Scientist: The surface this binder covers on ferrous iron transport protein A, from Bacillales, takes in several strands, their loops and neighbouring helices.

The target sequence is: MGRYSIPLSKCTSGDNVEVIEIAVEGVLRRRLLDLGFVKGAKVDVLQKSPLGDPVAYRVKGTIIALRQEESSKIFVTKCEEKRNDHI

The starting minibinder, 94 residues long, is: SFYLQKELVNLMKDLGKKYGKKKMAAVLRQVLKKMKNKGLKIVMDGDGEEEDPTEEEVKIKFRDRVFLLGLIAKDKPQYFDELKKEILEEVKLQ

This is the structural model for those sequences.
């Protein structure tokens, strides 16, 4: 089972993920990079808006709300999460 | 704090009912700008200025801004009083 990336937009609240690639362009890309939203960065998926979009994330103490249009262009891998108590 | 998030969200929704979502979307945009100028680190996609937004776009912007400001109150409760103050002051200016 190799590591694979998924769009950030496919993650759910409570997920902890690591950025693999950022395909966002323009001014938003620059802002994300300046705030530490870069390859290798740890991202916490916080809360989905009541309408399901946008979704809030945390990177290095910064709260970022992204719509699916943009979060679908950020590719992440889920960090190895603690297994439930199914041992 | 969840309680602070709920209180701020309810305030903004009540103001939206009183003053309309178009005015309040603009109010909340300015509050977010003021908070960024004071060093609060927040980013939202699609934050460009709309010269002629449709009614649907206004509704979406209002809801998005309510969501973000409420989340700030939950995640950074030290800003709650300032957020409430800035919202109420900006409503008076507009």
């Amino acid at each position: 089972m190799g590591r694979y990336s998924i769009p950030l937009s496919k993650c759910t609240s409570g997920d902890n993920v690591e950025v693999i690639e950022i395909a966002v362009e323009g001014v938003l890309r620059r802002r994300l990079l300046d705030l530490g939203f870069v390859k290798g960065a740890k991202v916490d998926v916080l809360q989905k808006s009541p309408l399901g979009d946008p979704v809030a994330y945390r990177v290095k103490g910064t709260i970022i709300a992204l719509r699916q249009e943009e979060s679908s262009k950020i590719f992440v891998t889920k960090c190895e999460e603690k297994r439930n108590d199914h041992i | 704090s969840f309680y602070l998030q709920k209180e701020l969200v309810n305030l903004m929704k009540d103001l939206g009912k009183k003053y309309g979502k178009k005015k309040m979307a603009a109010v909340l945009r300015q509050v977010l700008k003021k908070m960024k100028n004071k060093g609060l680190k927040i980013v939202m996609d699609g934050d460009g200025e709309e010269e002629d937004p449709t009614e649907e776009e206004v509704k979406i912007k209002f809801r998005d801004r309510v969501f973000l400001l409420g989340l700030i109150a939950k995640d950074k409760p030290q800003y709650f009083d300032e957020l409430k103050k800035e919202i109420l002051e900006e409503v008076k200016l507009q």

How do they meet?

Colleague: Binder strand 1 pairs with the target's backbone at Ile63 and Ala65, while binder helix 3 lies across the adjoining surface. All structures and binding outcomes here are computed predictions, not laboratory measurements.

Scientist: Take the start as the baseline. Binder Asp64, in helix 3, touches target Pro54 and forms a salt bridge with Arg67. Weaker or stronger: the binder with Asp64 to Trp?

Colleague: Weaker, by prediction. The mutant has no reliably modelled position, so I can only infer that losing the charge pair matters.

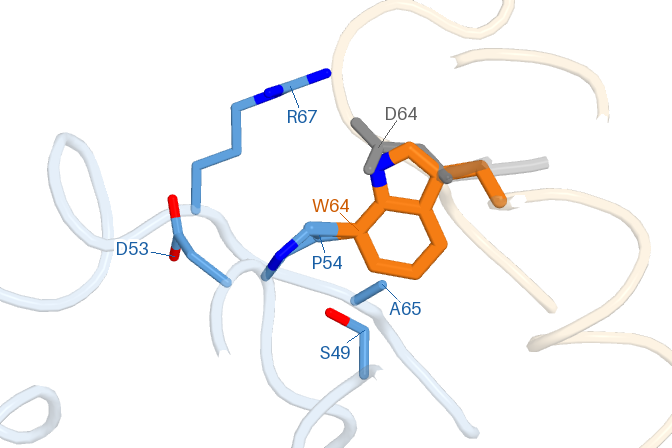
Binder Asp64 to Trp near target Pro54 and Arg67, with the old side chain gray, the new one orange and target residues blue. Dashes in these pictures mark polar contacts in a single prediction; the discussion ignores those that don't recur across predictions.

Scientist: Binder Ile42, in strand 1, grazes target Thr62 and Ile63. Binder Phe67, in helix 3, rests against target Gln47, Lys48, Ser49, Pro54 and Ala56. How do Ile42 to Ala and Phe67 to Arg together affect recognition?

Colleague: Predicted recognition suffers, again without a dependable arrangement. Losing the ring's broad contact is the likelier cause, though the replacements aren't separated.

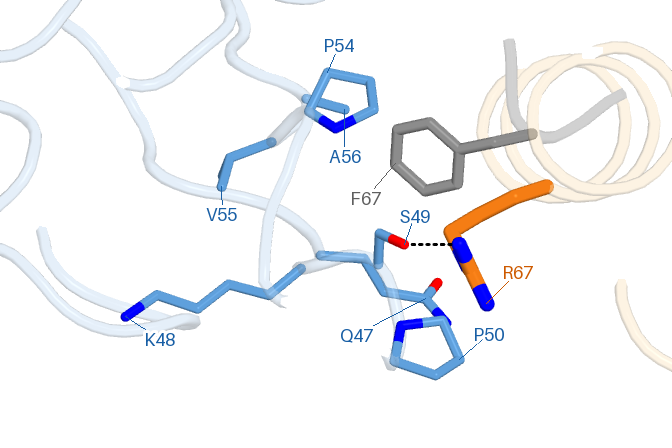
Binder Phe67 to Arg near target Gln47, Ser49, Pro54 and Ala56.

Scientist: Binder Asp45, in the loop after strand 1, makes a backbone hydrogen bond with target Ala65, touches Leu66 and sits near Glu70. Binder Ile60, in helix 3, brushes target Arg67. Could Asp45 to Ile with Ile60 to Gln weaken the interaction?

Colleague: Unlikely; it is predicted to strengthen it greatly, and both enter the baseline. Ile45 keeps the backbone bond and nestles against target Leu28, Arg31, Leu32, Leu66 and Glu70. Gln60 stays peripheral, and binder Val43 loses target Ile64. Covering leucines while removing repulsion from Glu70 plausibly explains the pair's gain.

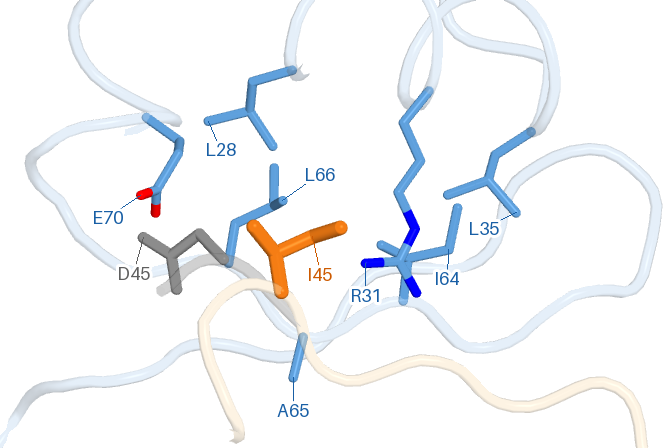
Binder Asp45 to Ile near target Leu28, Leu66 and Glu70.

Scientist: Binder Val43, in strand 1, touches target Leu35 and pairs with the backbone of Ile63 and Ala65. Would binding be better or worse after Val43 to Glu?

Colleague: Better, in the model, so Glu43 joins the baseline. It keeps those contacts and adds a salt bridge to target Arg31, the probable source of the gain. Binder Leu71 also picks up target Leu46.

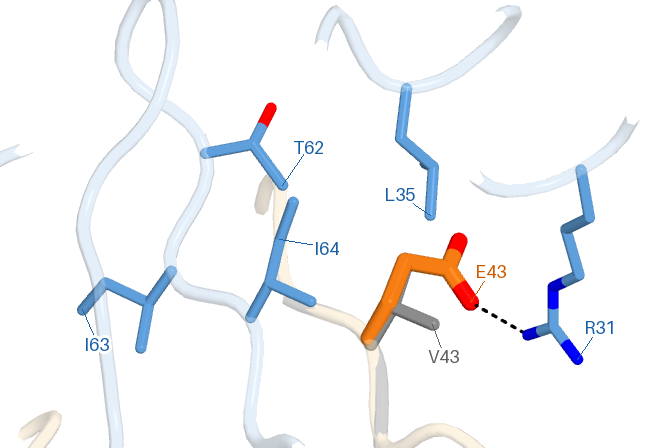
Binder Val43 to Glu near target Arg31 and Leu35.

Scientist: Binder Ile45 covers the target's leucine patch, and binder Gln60 hardly reaches target Arg67. What is the expected affinity change for Ile45 to Gln with Gln60 to Glu?

Colleague: A predicted decrease. Glu60 gains a salt bridge to target Arg67, but Gln45 loses target Arg31, Leu32 and Leu66. The new charge pair apparently cannot repay the lost nonpolar packing.

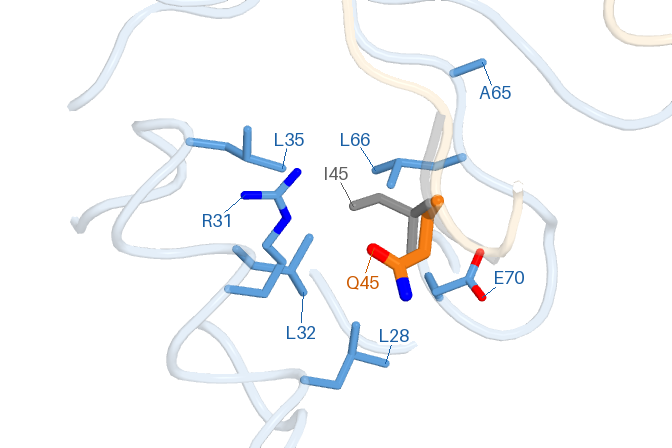
Binder Ile45 to Gln near target Leu28, Leu32 and Glu70.

Scientist: On that same patch, weaker or stronger: the binder with Ile45 to Leu?

Colleague: Weaker, as computed. Leu45 retains target Arg31, Leu32 and Leu66 but misses Leu28 and Glu70. These side chains are equal in size and differ in branching, so shape seems to matter alongside hydrophobicity.

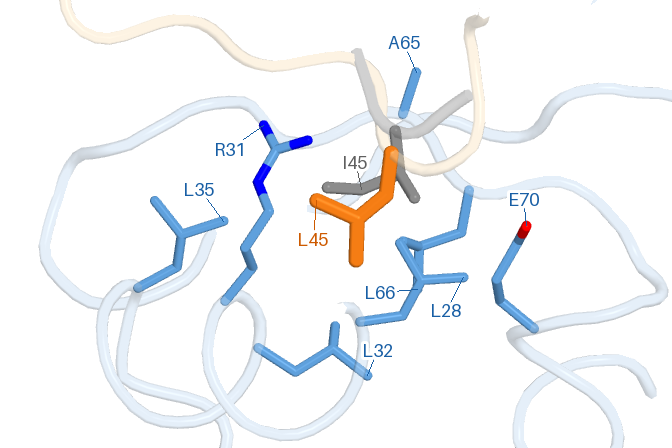
Binder Ile45 to Leu near target Leu28, Leu32 and Leu66.

Scientist: Binder Phe67 spans the target from Gln47 across to Pro54. Can you help me understand what Phe67 to Asn does to recognition?

Colleague: Modelled recognition suffers badly. Asn67 only skims target Ser49 and Pro50. A short polar amide probably cannot bury the surface that a flat ring does.

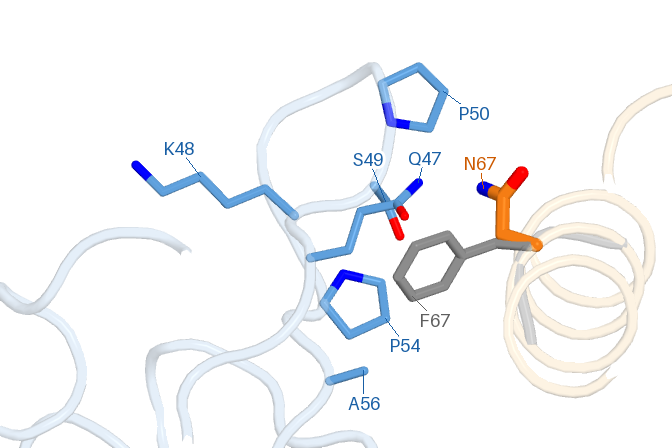
Binder Phe67 to Asn near target Ser49, Pro50 and Pro54.

Scientist: A helical turn beyond that ring, binder Leu71 contacts target Leu46 and Gln47. Could Phe67 to Gln with Leu71 to Met weaken the interaction?

Colleague: Yes, the predicted loss is large. Gln67 touches target Ser49 and hydrogen bonds to the Lys48 backbone, while Met71 keeps leucine's contacts and adds target Ala56. That points to the missing ring, though methionine may contribute.

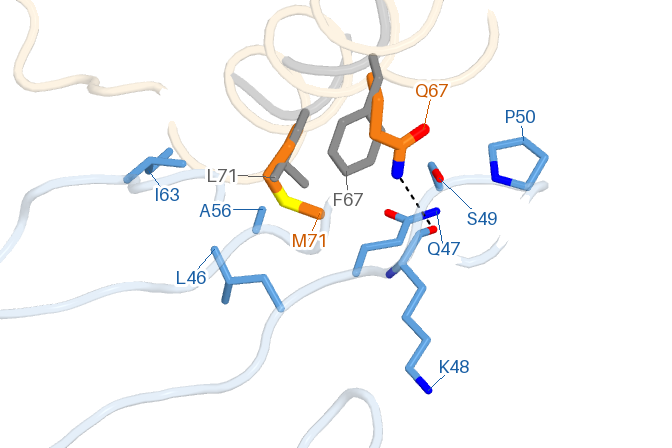
Binder Phe67 to Gln and Leu71 to Met near target Leu46, Gln47, Lys48 and Ser49.

Scientist: Binder Ile45 touches target Glu70 as well as the leucines. Would binding be better or worse after Ile45 to Lys?

Colleague: Far worse, according to the prediction. Lys45 forms a salt bridge with target Glu70 and still meets Leu28, but loses Arg31, Leu32, Leu66 and the backbone bond to Ala65. Matching one charge seems a poor trade for packing and strand pairing.

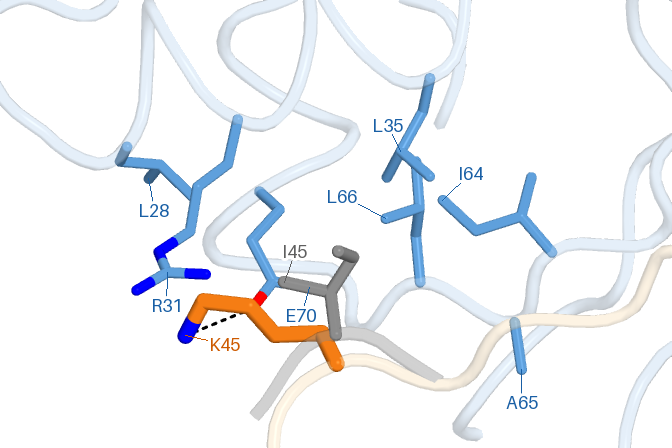
Binder Ile45 to Lys near target Leu28, Ala65 and Glu70.

Scientist: Binder Lys41, in the loop before strand 1, lies against target Thr62 and shares a backbone hydrogen bond with Ile63. What affinity change is expected for Lys41 to Thr?

Colleague: A large computed decrease. Thr41 keeps both contacts and adds a hydrogen bond to the backbone of target Gly61, so local contacts don't explain it. Elsewhere some contacts form, but binder Ile45 loses target Arg31 and Glu70, and binder Leu71 loses target Leu46. Perhaps the binder settles differently.

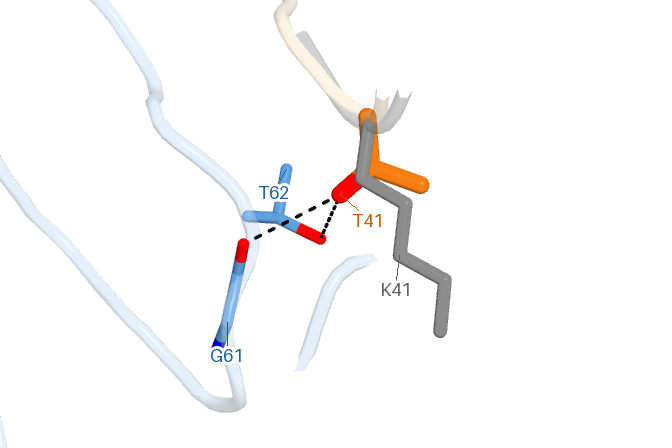
Binder Lys41 to Thr near target Gly61 and Thr62.

Scientist: With binder Lys41 on target Thr62 and binder Ile45 on the leucine patch, I wonder how Lys41 to Thr plus Ile45 to Trp affects recognition.

Colleague: Recognition is predicted to suffer greatly. Thr41 behaves as before. Trp45 reaches target Val27 but loses Leu32 and Leu66, suggesting an awkward fit. Since Thr41 alone is so costly, tryptophan's own effect is unclear.

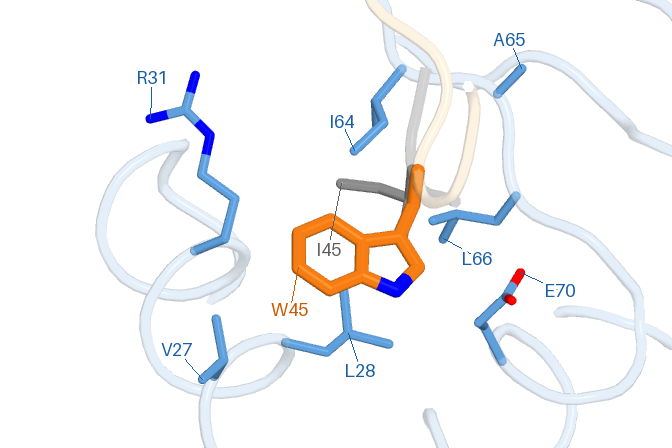
Binder Ile45 to Trp near target Val27, Leu28 and Arg31.

Scientist: In helix 3, binder Leu71 meets target Leu46 and Gln47, while binder Asp75 touches target Ile63 and forms a salt bridge with Arg58. Could Leu71 to Val with Asp75 to Glu weaken the interaction?

Colleague: Unlikely; the model has it stronger, and both join the baseline. Val71 sits on target Gln47 and Ala56. Glu75 keeps aspartate's partners and takes over target Leu46, and binder Phe67 gains target Val55. The smaller residue and the longer acid may complement each other, but neither earns separate credit.

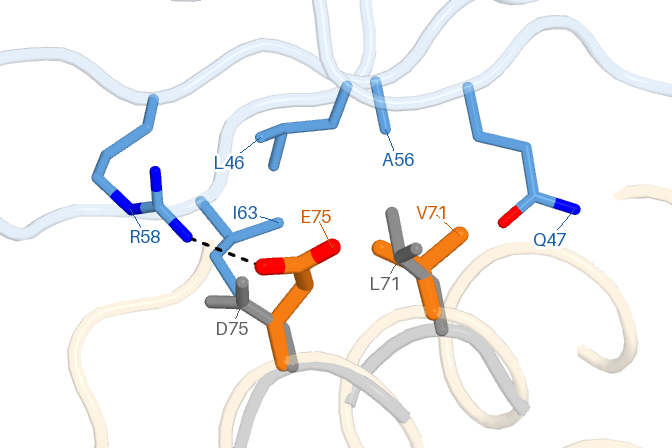
Binder Leu71 to Val and Asp75 to Glu near target Leu46, Ala56 and Arg58.

Scientist: Binder Asp64 and Glu75 pair with target Arg67 and Arg58, respectively. Would binding be better or worse after Asp64 to Lys and Glu75 to Asp?

Colleague: Worse, as modelled. Lys64 still touches target Pro54 but has no salt bridge. Asp75 keeps its bridge but loses target Leu46, and binder Phe67 loses target Val55. Either replacement could be responsible.

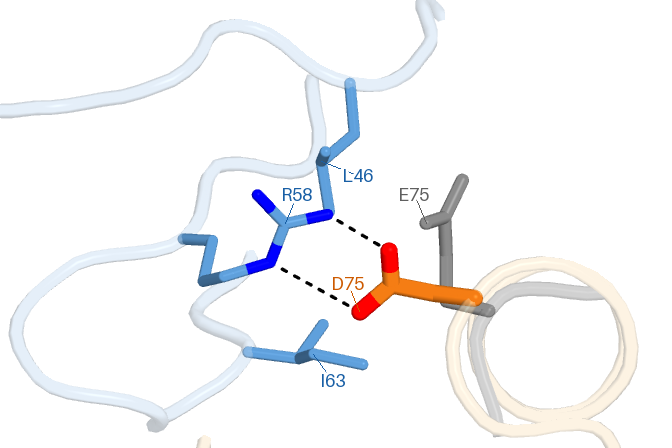
Binder Glu75 to Asp near target Leu46, Arg58 and Ile63.

Scientist: In the baseline, binder Phe67 covers target Gln47 through Ser49 and Pro54 through Ala56. What is the expected affinity change for the Phe67 to Val mutant?

Colleague: A steep predicted decrease. Val67 holds only target Ser49 and Pro54. Being nonpolar is apparently insufficient here without the ring's reach.

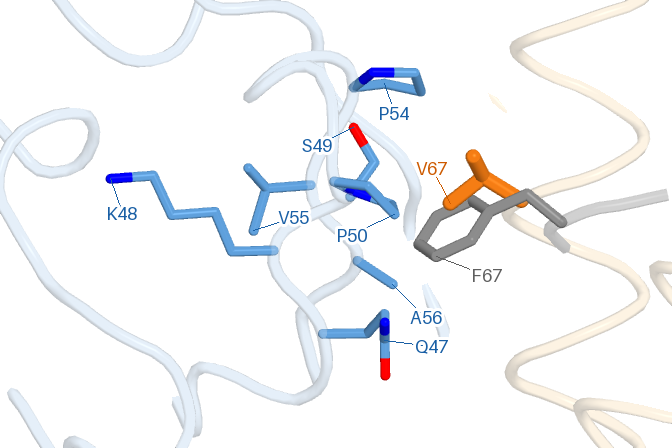
Binder Phe67 to Val near target Ser49, Pro54 and Ala56.

Scientist: Binder Ile45 occupies the leucine patch, and binder Lys74, in helix 3, just grazes target Gln47. Weaker or stronger: Ile45 to Phe with Lys74 to Asn?

Colleague: Neither; predicted binding is similar, and the baseline stays. Phe45 keeps isoleucine's contacts and adds target Leu35 and Ile64, while Asn74 remains marginal. The patch seems to accept this ring, though the extra contact brings the pair no evident gain.

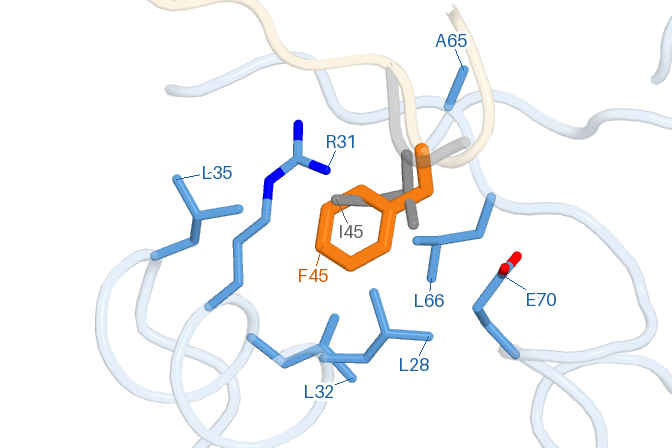
Binder Ile45 to Phe near target Leu28, Leu32, Leu35 and Leu66.

Scientist: Binder Glu43 bridges to target Arg31 and touches Leu35 and Ile64, with binder Lys74 still at the fringe of target Gln47. How do Glu43 to Asp and Lys74 to Asn affect recognition?

Colleague: It looks essentially the same in the model, so neither is kept. Asp43 loses target Ile64 but preserves the salt bridge, Leu35 contact and backbone pairing, and Asn74 stays peripheral. Charge probably matters more than length at binder position 43.

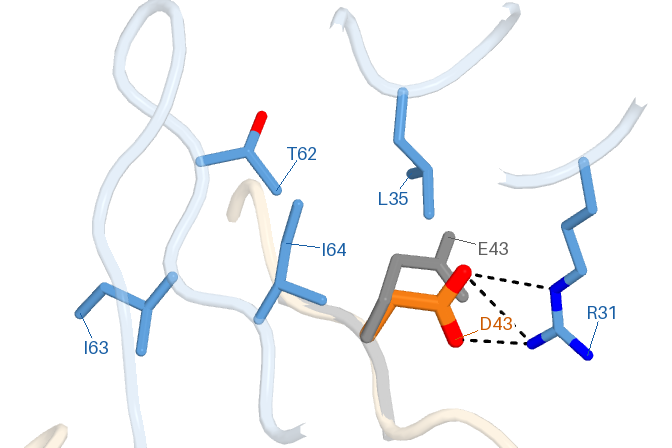
Binder Glu43 to Asp near target Arg31, Leu35 and Ile64.

Scientist: Which design comes out best overall?

Colleague: The one carrying Val43 to Glu, Asp45 to Ile, Ile60 to Gln, Leu71 to Val and Asp75 to Glu. It is predicted to bind far better than the start, with a confidently modelled interface.

Its sequence is: SFYLQKELVNLMKDLGKKYGKKKMAAVLRQVLKKMKNKGLKIEMIGDGEEEDPTEEEVKQKFRDRVFLLGVIAKEKPQYFDELKKEILEEVKLQ

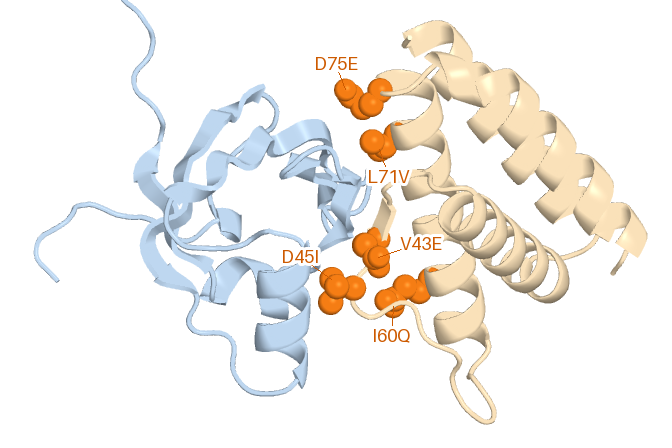
The final complex, with the target pale blue, the binder pale orange and side chains that differ from the start as orange spheres.

Scientist: So what does this target want from a binder?

Colleague: The predictions favor a strand paired with target Ile63 and Ala65, supported by two hydrophobic anchors. One is binder Phe67, spread between target Gln47 and Pro54. The other is binder position 45 on target Leu28, Leu32 and Leu66, where isoleucine fits and phenylalanine appears tolerated.

Around them, the predictions favor acids at binder positions 43, 64 and 75, facing target Arg31, Arg67 and Arg58, respectively. Binder Val71 and Glu75 are favored as a pair, while position 74 seems to matter little.

On the binder, they argue against smaller or polar residues at 67, charged or polar residues and even leucine at 45, threonine in place of Lys41, and removing the acid at 64. In these mutants, a new salt bridge or hydrogen bond does not make up for an anchor's lost packing.